# Substitutions in a minibinder against the RNA methylase RlmL

The binder covers a surface made up of a β-strand, its flanking loops and nearby helices, where hydrophobic side chains lie among arginines. This surface belongs to the 23S rRNA G2445 N2-methylase RlmL from Actinomycetes, and the sequence used may represent a single domain.

Target sequence: MTTARLLARTVRGAETLAAQEIRSLGAVDRIAHREVWWTCDTPGPEVLDLRCADDVFLVAAEVGGIGRAKADLRLLAKAAAAVDAAALVSRRAAFGAVDRPSTMDVSASFLGRRNFTRYDLEDAVGEPLAAALGLPYRSRRHGTPPAGLTWRVTVADDRAVLALRIAGRPLHRRDYRRATRPGALHPPLAAAMLRLADPGPGARLLDPFCGSGTIPLEAGTPGAVGTDADPAAIAAATANGAGRGVAWAVADAGRLPFRAGAVDVVVTNPPWDRQVRAAGVLAARPHRFWHELARVLAPTGRAVLLLPDVDDHLARAAGAGLRPVDRRPVSLFGRHPEIVTMTRAGG

Starting binder, 93 residues: GAEERAKRRRAAANMLRAIESGEVDPLYAVAAMGGEFLMFVDALKLTVRALPSGALRIELRWGDRPPVSTEAANPDPEEFAAIVKRLIEELSR

Predicted starting complex, target first:
Amino acid sequence: MTTARLLARTVRGAETLAAQEIRSLGAVDRIAHREVWWTCDTPGPEVLDLRCADDVFLVAAEVGGIGRAKADLRLLAKAAAAVDAAALVSRRAAFGAVDRPSTMDVSASFLGRRNFTRYDLEDAVGEPLAAALGLPYRSRRHGTPPAGLTWRVTVADDRAVLALRIAGRPLHRRDYRRATRPGALHPPLAAAMLRLADPGPGARLLDPFCGSGTIPLEAGTPGAVGTDADPAAIAAATANGAGRGVAWAVADAGRLPFRAGAVDVVVTNPPWDRQVRAAGVLAARPHRFWHELARVLAPTGRAVLLLPDVDDHLARAAGAGLRPVDRRPVSLFGRHPEIVTMTRAGG
Amino acid sequence: GAEERAKRRRAAANMLRAIESGEVDPLYAVAAMGGEFLMFVDALKLTVRALPSGALRIELRWGDRPPVSTEAANPDPEEFAAIVKRLIEELSR
């Protein structure tokens, strides 16, 4: 019986939060740029339940000597041909994969300048693996193939990592996301924010800018409430939340439908930029949001917010009696917000 | 059938729990929001609307079924929760 080596890809800046979740599954031995690596002696389907990972992979090979030159890809192709691909596919099933893909594809990425394209890299790996498995290789230059057996290759510095995706689709694609709206929060980041919030059993949790409902749905408890000023957002959240018992309400965050102290935890991604919402309390009267947040939050409660330009918000938060106790920069879709944890001052 | 009634009961229980615990305050919300407040749990929709008379119209609806409603003058939070509970019972008939 061989110890499996696994790799999770994460949001940049959330690696340590993902590692906290992963430690229940095995021994974490590496945390790197957007990656958490661990080992596991006993395969099980719990890896498919990871919430803070974008995706999870079985490590097939690590290959040195992959610099800038296209000729270096011969080393990668040789390593790919040496992989016992059939054994990895069997191991994938032992980790709970239930699909039986009829094609395969490769997703490649690299850091730094290279004299090869991502498609050159994908073909160098895909061709020998496809031959070993007897599966058609589908290049991603023609778009992502549906329902294929997906391998991943990442090159950083002079090393390539080859890995096999365990899940039938990326973990960040949640089952609840049936009605999508522009600017919906990336679910693994929502999960990371909720881990920081650490709501206890039965905690009264609020997202006052819930949009299509990602944060309350990721929390997965009937004690979660989502509000949004846009009735169309609440319609989407209700559809996504069908059968889950989450409460939704149409409400402006400057006049929240909660008694003072009624909320134990707030987790939220306020739409400070314009592409999600151009109006409402944040545009006209942002101090009212901060005062309402402080009012509804229990004395020992906490708020976890995803905020751009955090220093611009701190004076208004302080004026409402909220202070930051933790700040964590993340990177997502070319933006660099921070996850900020706030508590009531004097609490 | 029985499955649909069970879904409605669970949604109603969750809505009542949020209201009774004070987690959601529809009376405060309707005043603060200019006379209308909407709350949803699954297919269950609660509407609270201020009337020109000063009374509240309180309506409960499950999916596309006909709504049930009543009016109340100046209910306190306990009276409001009792009204919602009665509307849930009416909706179940």

All structures and outcomes here are computational predictions rather than measurements, and actual binding may differ. Each round makes substitutions in the current lead, the best binder so far, and is judged against it.

## Round 1: A29V+D42S

A29, in binder helix 2, rests against target P257, while the binder loop residue D42 hydrogen-bonds to the backbone of target G243 and G245. Together, A29V+D42S is computed to be strongly unfavorable. V29 still meets P257, but S42 only grazes target T238 and G243. The lost hydrogen bonds are a plausible cause, although the valine may contribute.

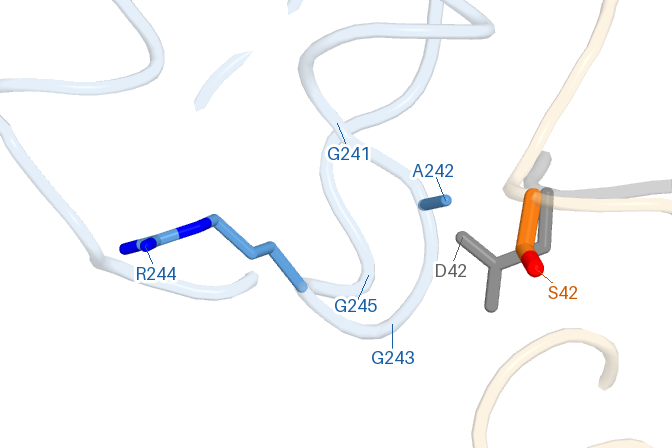
D42S beside target residues G241 to G245, with the old side chain in gray, the new one in orange and the target's residues in blue. Dashes in these pictures mark polar contacts in a single prediction; the text follows the consensus of the predictions, so the two can differ.

## Round 2: D42N

D42N replaces the same loop-binding aspartate with its neutral amide. This substitution alone is computed to be highly unfavorable, and the binder cannot be placed reliably. Since the shape hardly changes, the charged carboxylate probably matters, perhaps as a better acceptor for the target's backbone NH groups.

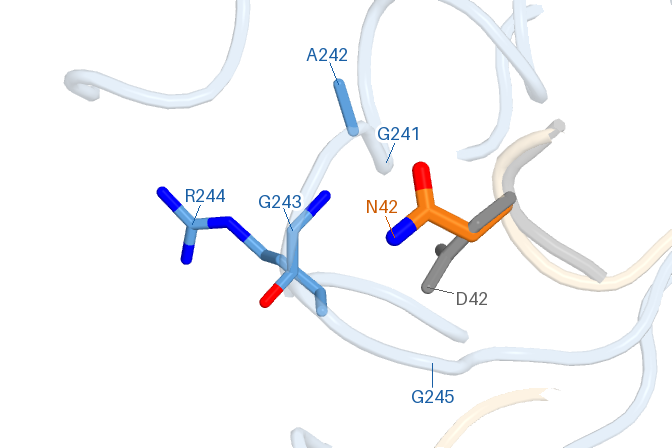
D42N and the target loop from G241 to G245.

## Round 3: M33F

M33F puts an aromatic ring in helix 2, where the methionine contacts target A251 and P257. The computed effect is neutral, and the substitution is not kept. F33 lies against target R255 instead, which suggests an even exchange of contacts.

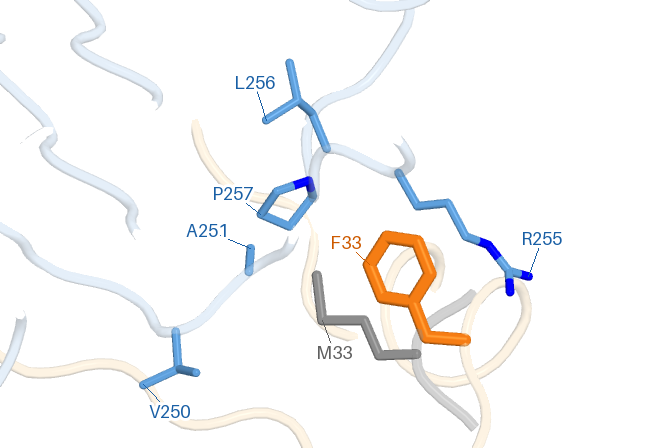
M33F with target V250, A251, R255, L256 and P257.

## Round 4: F37L+F40E

In binder strand 1, F37 touches target A249 and P257, while F40 contacts target I234 and W248 and pairs with the W248 backbone. F37L+F40E is computed to be very unfavorable. No dependable binding arrangement emerges. A charge against these hydrophobic residues is likely to be costly, but its effect cannot be separated from the loss of the F37 ring.

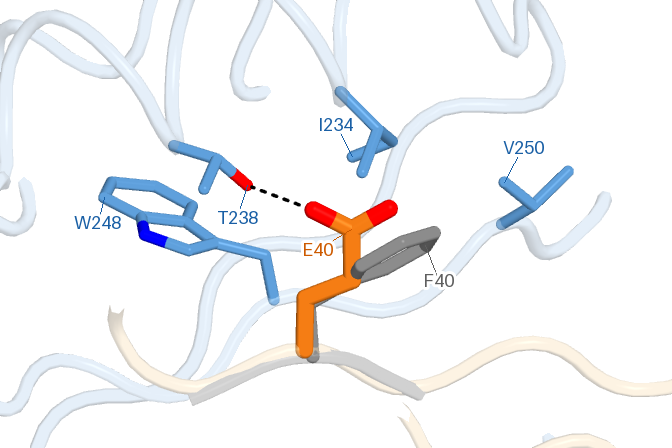
F40E with target I234, T238, W248 and V250.

## Round 5: V41Y

V41Y enlarges a strand 1 residue that sits against target G245 and A247. The result is computed to be strongly unfavorable, so the starting design remains the current lead. The variant's placement is uncertain, possibly because tyrosine needs more room than is available so near the target backbone.

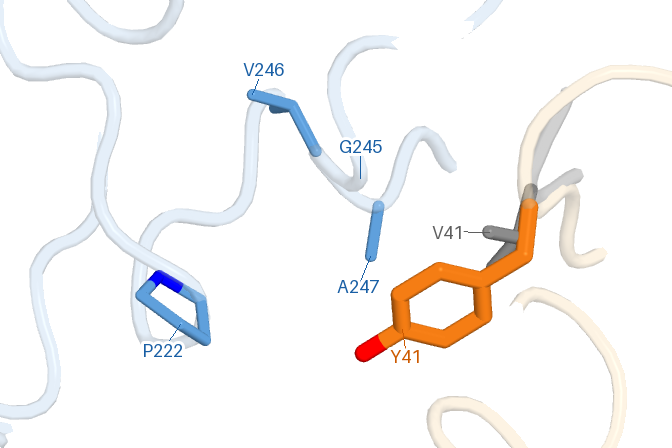
V41Y with target P222, G245, V246 and A247.

## Round 6: P77I

P77I replaces a helix 3 proline that only brushes target R259. It is computed to be favorable and enters the current lead. I77 makes similarly marginal contact, while binder R17 now reaches target P222. Removing proline may steady the helix, though the local contacts do not explain the gain.

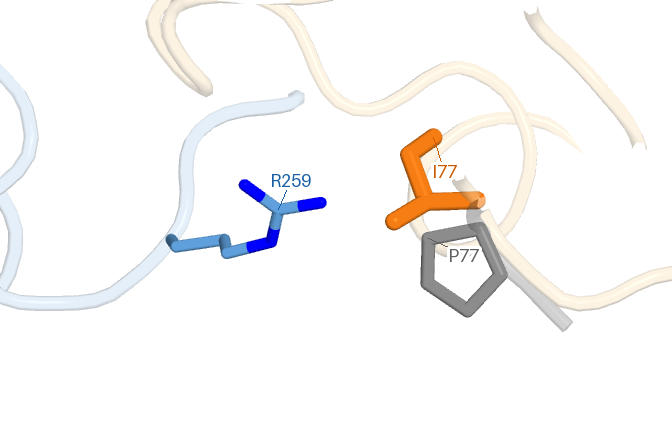
P77I beside target R259.

## Round 7: N14S

N14S shortens a helix 1 residue that touches target G245 and hydrogen-bonds to its backbone. Serine is computed to be favorable and is carried forward with P77I. S14 stays against G245 without the hydrogen bond. Binder M33 gains contact with target P257, and binder V41 with target V246, so the benefit may come from an adjustment of the surrounding interface.

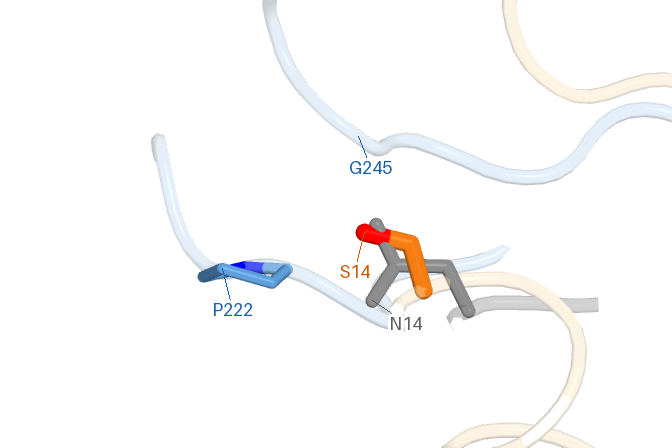
N14S with target P222 and G245.

## Round 8: F37K+F40L

F37K+F40L removes the strand 1 rings that cover target A249 and P257, and I234 and W248, respectively. The pair is computed to be unfavorable by a wide margin, and no reliable complex is predicted. As in round 4, aromatic surface is lost and a charge is introduced at a hydrophobic patch; either could be responsible.

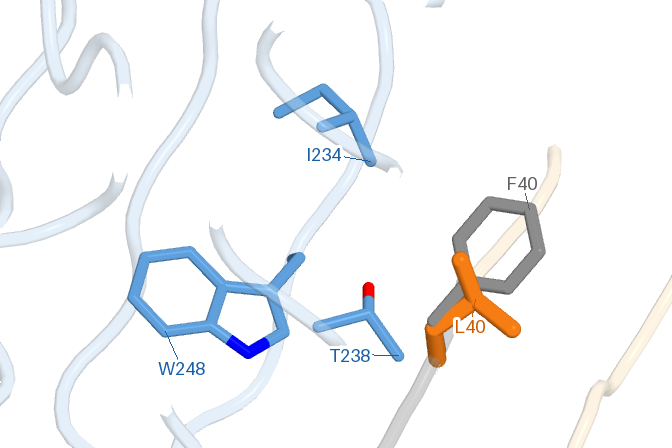
F40L with target I234, T238 and W248, the variant superimposed on the earlier design's pose.

## Round 9: V41F

V41F alters the valine that now contacts target G245, V246 and A247. Phenylalanine is computed to be highly unfavorable. It touches the same residues, but binder S14, E23 and D25 lose packing against target G245, V225 and R259, respectively. Taken with V41Y, this suggests that a large ring here keeps the rest of the binder from seating.

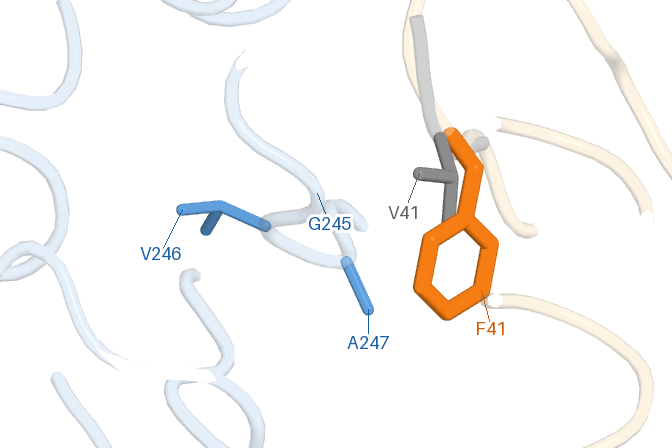
V41F with target G245, V246 and A247.

## Round 10: D42N

D42N recurs in the current lead, where the aspartate touches target A242 and hydrogen-bonds to the G243 backbone. Here it is computed to be unfavorable. N42 merely skims the target loop and lacks that bond, again pointing to a preference for the carboxylate.

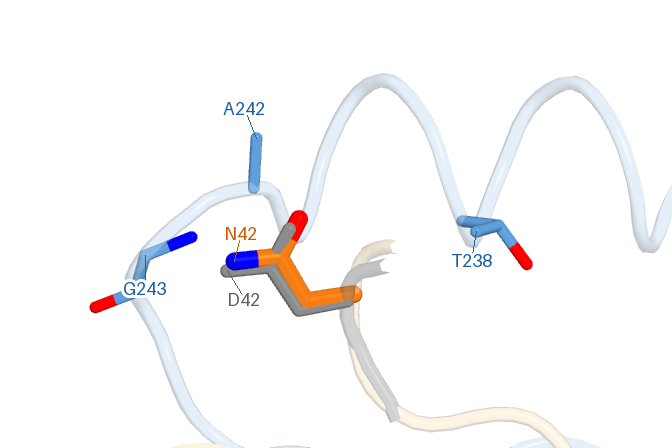
D42N with target T238, A242 and G243.

## Round 11: S14W

S14W exchanges the small serine against target G245 for tryptophan. The change is computed to make little difference, and serine stays. W14 reaches target G243 as well as G245, while binder V41 loses contact with G245 and V246. These shifts may cancel, and the tolerance of tryptophan argues that small size alone does not explain round 7.

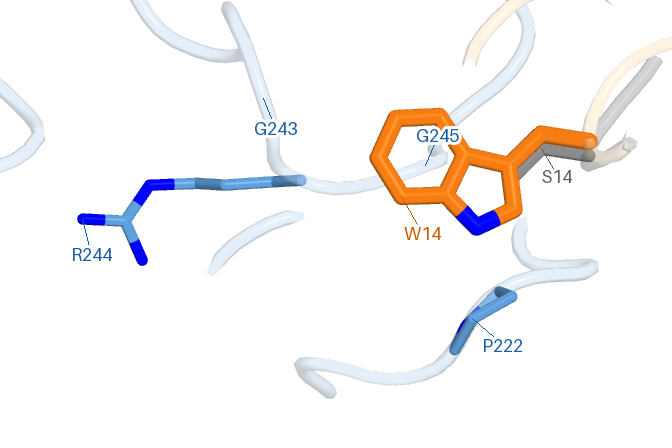
S14W with target P222, G243, R244 and G245.

## Round 12: A32L+F40I

Binder A32, in helix 2, hydrogen-bonds through its backbone to target R255, and binder F40 lies on target I234 and W248. A32L+F40I is computed to be unfavorable. L32 contacts target R255 and P257, whereas I40 retains backbone pairing with W248 but loses the side-chain packing. This is consistent with a need for the ring, although position 40 is not changed alone.

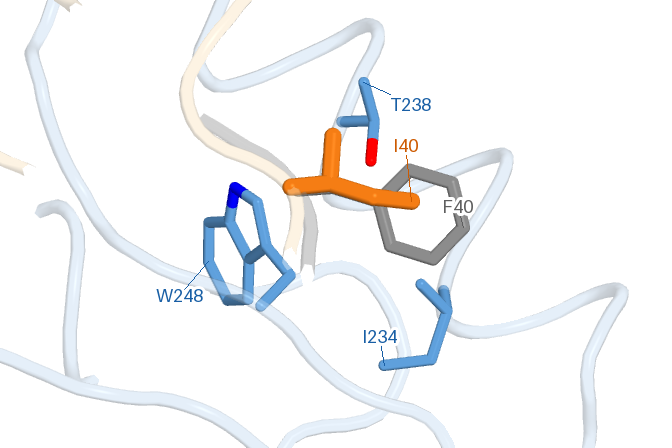
F40I with target I234, T238 and W248.

## Round 13: A29G

A29G deletes the helix 2 methyl group that rests on target P257. Its removal is computed to be unfavorable. G29 scarcely reaches the proline, and binder Y28 loses its contacts with target F258, R259 and R295. Glycine probably gives up a close hydrophobic fit and may also loosen the helix.

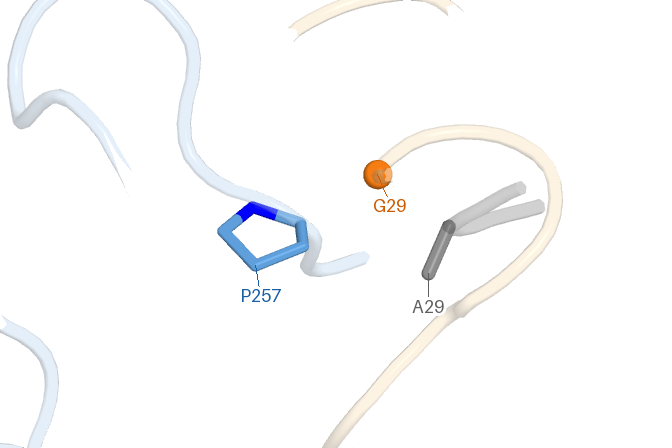
A29G beside target P257.

## Round 14: D25T

D25T removes the charge from a binder loop residue that forms a salt bridge with target R259. The outcome is computed to be strongly unfavorable. T25 hydrogen-bonds to the backbone of target P257 and R259 and touches F258, but the salt bridge disappears, as does some packing by binder E23 and Y28. The new bonds apparently cannot offset these losses.

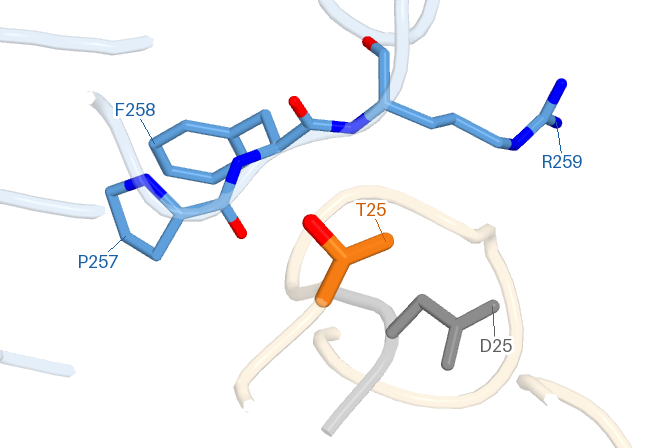
D25T with target P257, F258 and R259.

## Round 15: S21G+G22F

S21G+G22F alters the end of helix 1, where both residues lightly touch target R204 and G22 also grazes target A262. The combination is computed to be favorable and becomes the current lead.

F22 settles against target R204, L205, V225, F258 and V263, and the G21 backbone hydrogen-bonds to R204. The binder shifts, and its E23 now forms a salt bridge and a backbone hydrogen bond with target R259. Covering this largely hydrophobic patch plausibly drives the gain, but glycine may enable the fit, and neither substitution is tested alone.

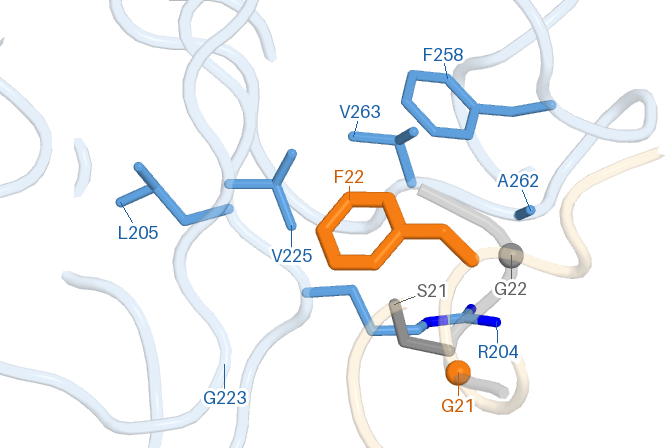
S21G+G22F with target R204, L205, V225, F258 and V263, the old binder superimposed on the new pose.

## Round 16: A32G

A32G trims the helix 2 alanine now lying against target R255. It is computed to be essentially neutral and is not retained. G32 makes only glancing contact with target D252 and R255, while binder F22 and Y28 pick up target G223 and R295, respectively. This methyl group seems less important than that of A29.

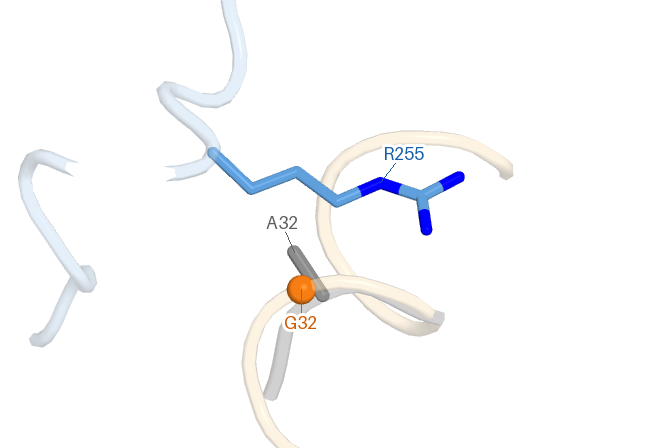
A32G beside target R255.

## The final design and the target's preferences

The best design is the lead from round 15, carrying N14S+S21G+G22F+P77I. It is computed to be far more favorable than the starting binder, and its interface is predicted with confidence.

Final binder: GAEERAKRRRAAASMLRAIEGFEVDPLYAVAAMGGEFLMFVDALKLTVRALPSGALRIELRWGDRPPVSTEAANPDIEEFAAIVKRLIEELSR

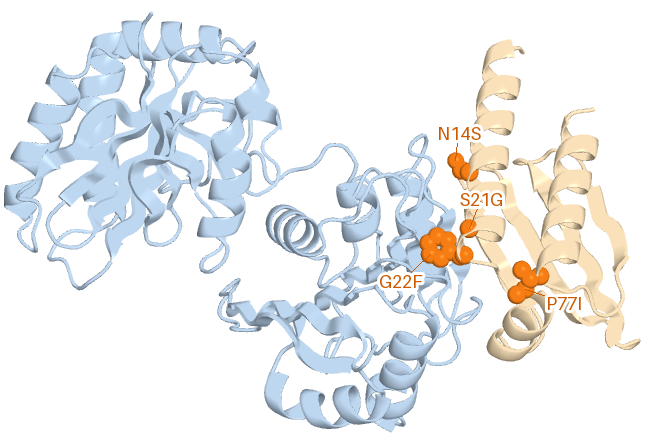
The whole final complex, with the target in pale blue, the binder in pale orange and side chains that differ from the start as orange spheres.

The predictions favor a binder strand that pairs, through L38 and F40, with the backbone of target V250 and W248. Along this strand they favor a compact valine at 41 and phenylalanines at 37 and 40, although the evidence for both rings comes from double substitutions. Just beyond it, aspartate at 42 is preferred for engaging the target backbone at G243.

Elsewhere, the preferred binder has alanine at 29 against target P257, an acidic loop residue near target R259 (D25 before the shift, E23 after), and glycine at 21 together with phenylalanine at 22, whose ring covers the patch around target V225 and F258. Serine at 14 and isoleucine at 77 help for less clear reasons, and the binder tolerates tryptophan at 14, glycine at 32 and phenylalanine at 33.

The predictions argue against aromatic rings at 41, glycine at 29, neutral replacements for D42, loss of the salt bridge to target R259, and exchanging the strand's two phenylalanines for a leucine and a charged residue.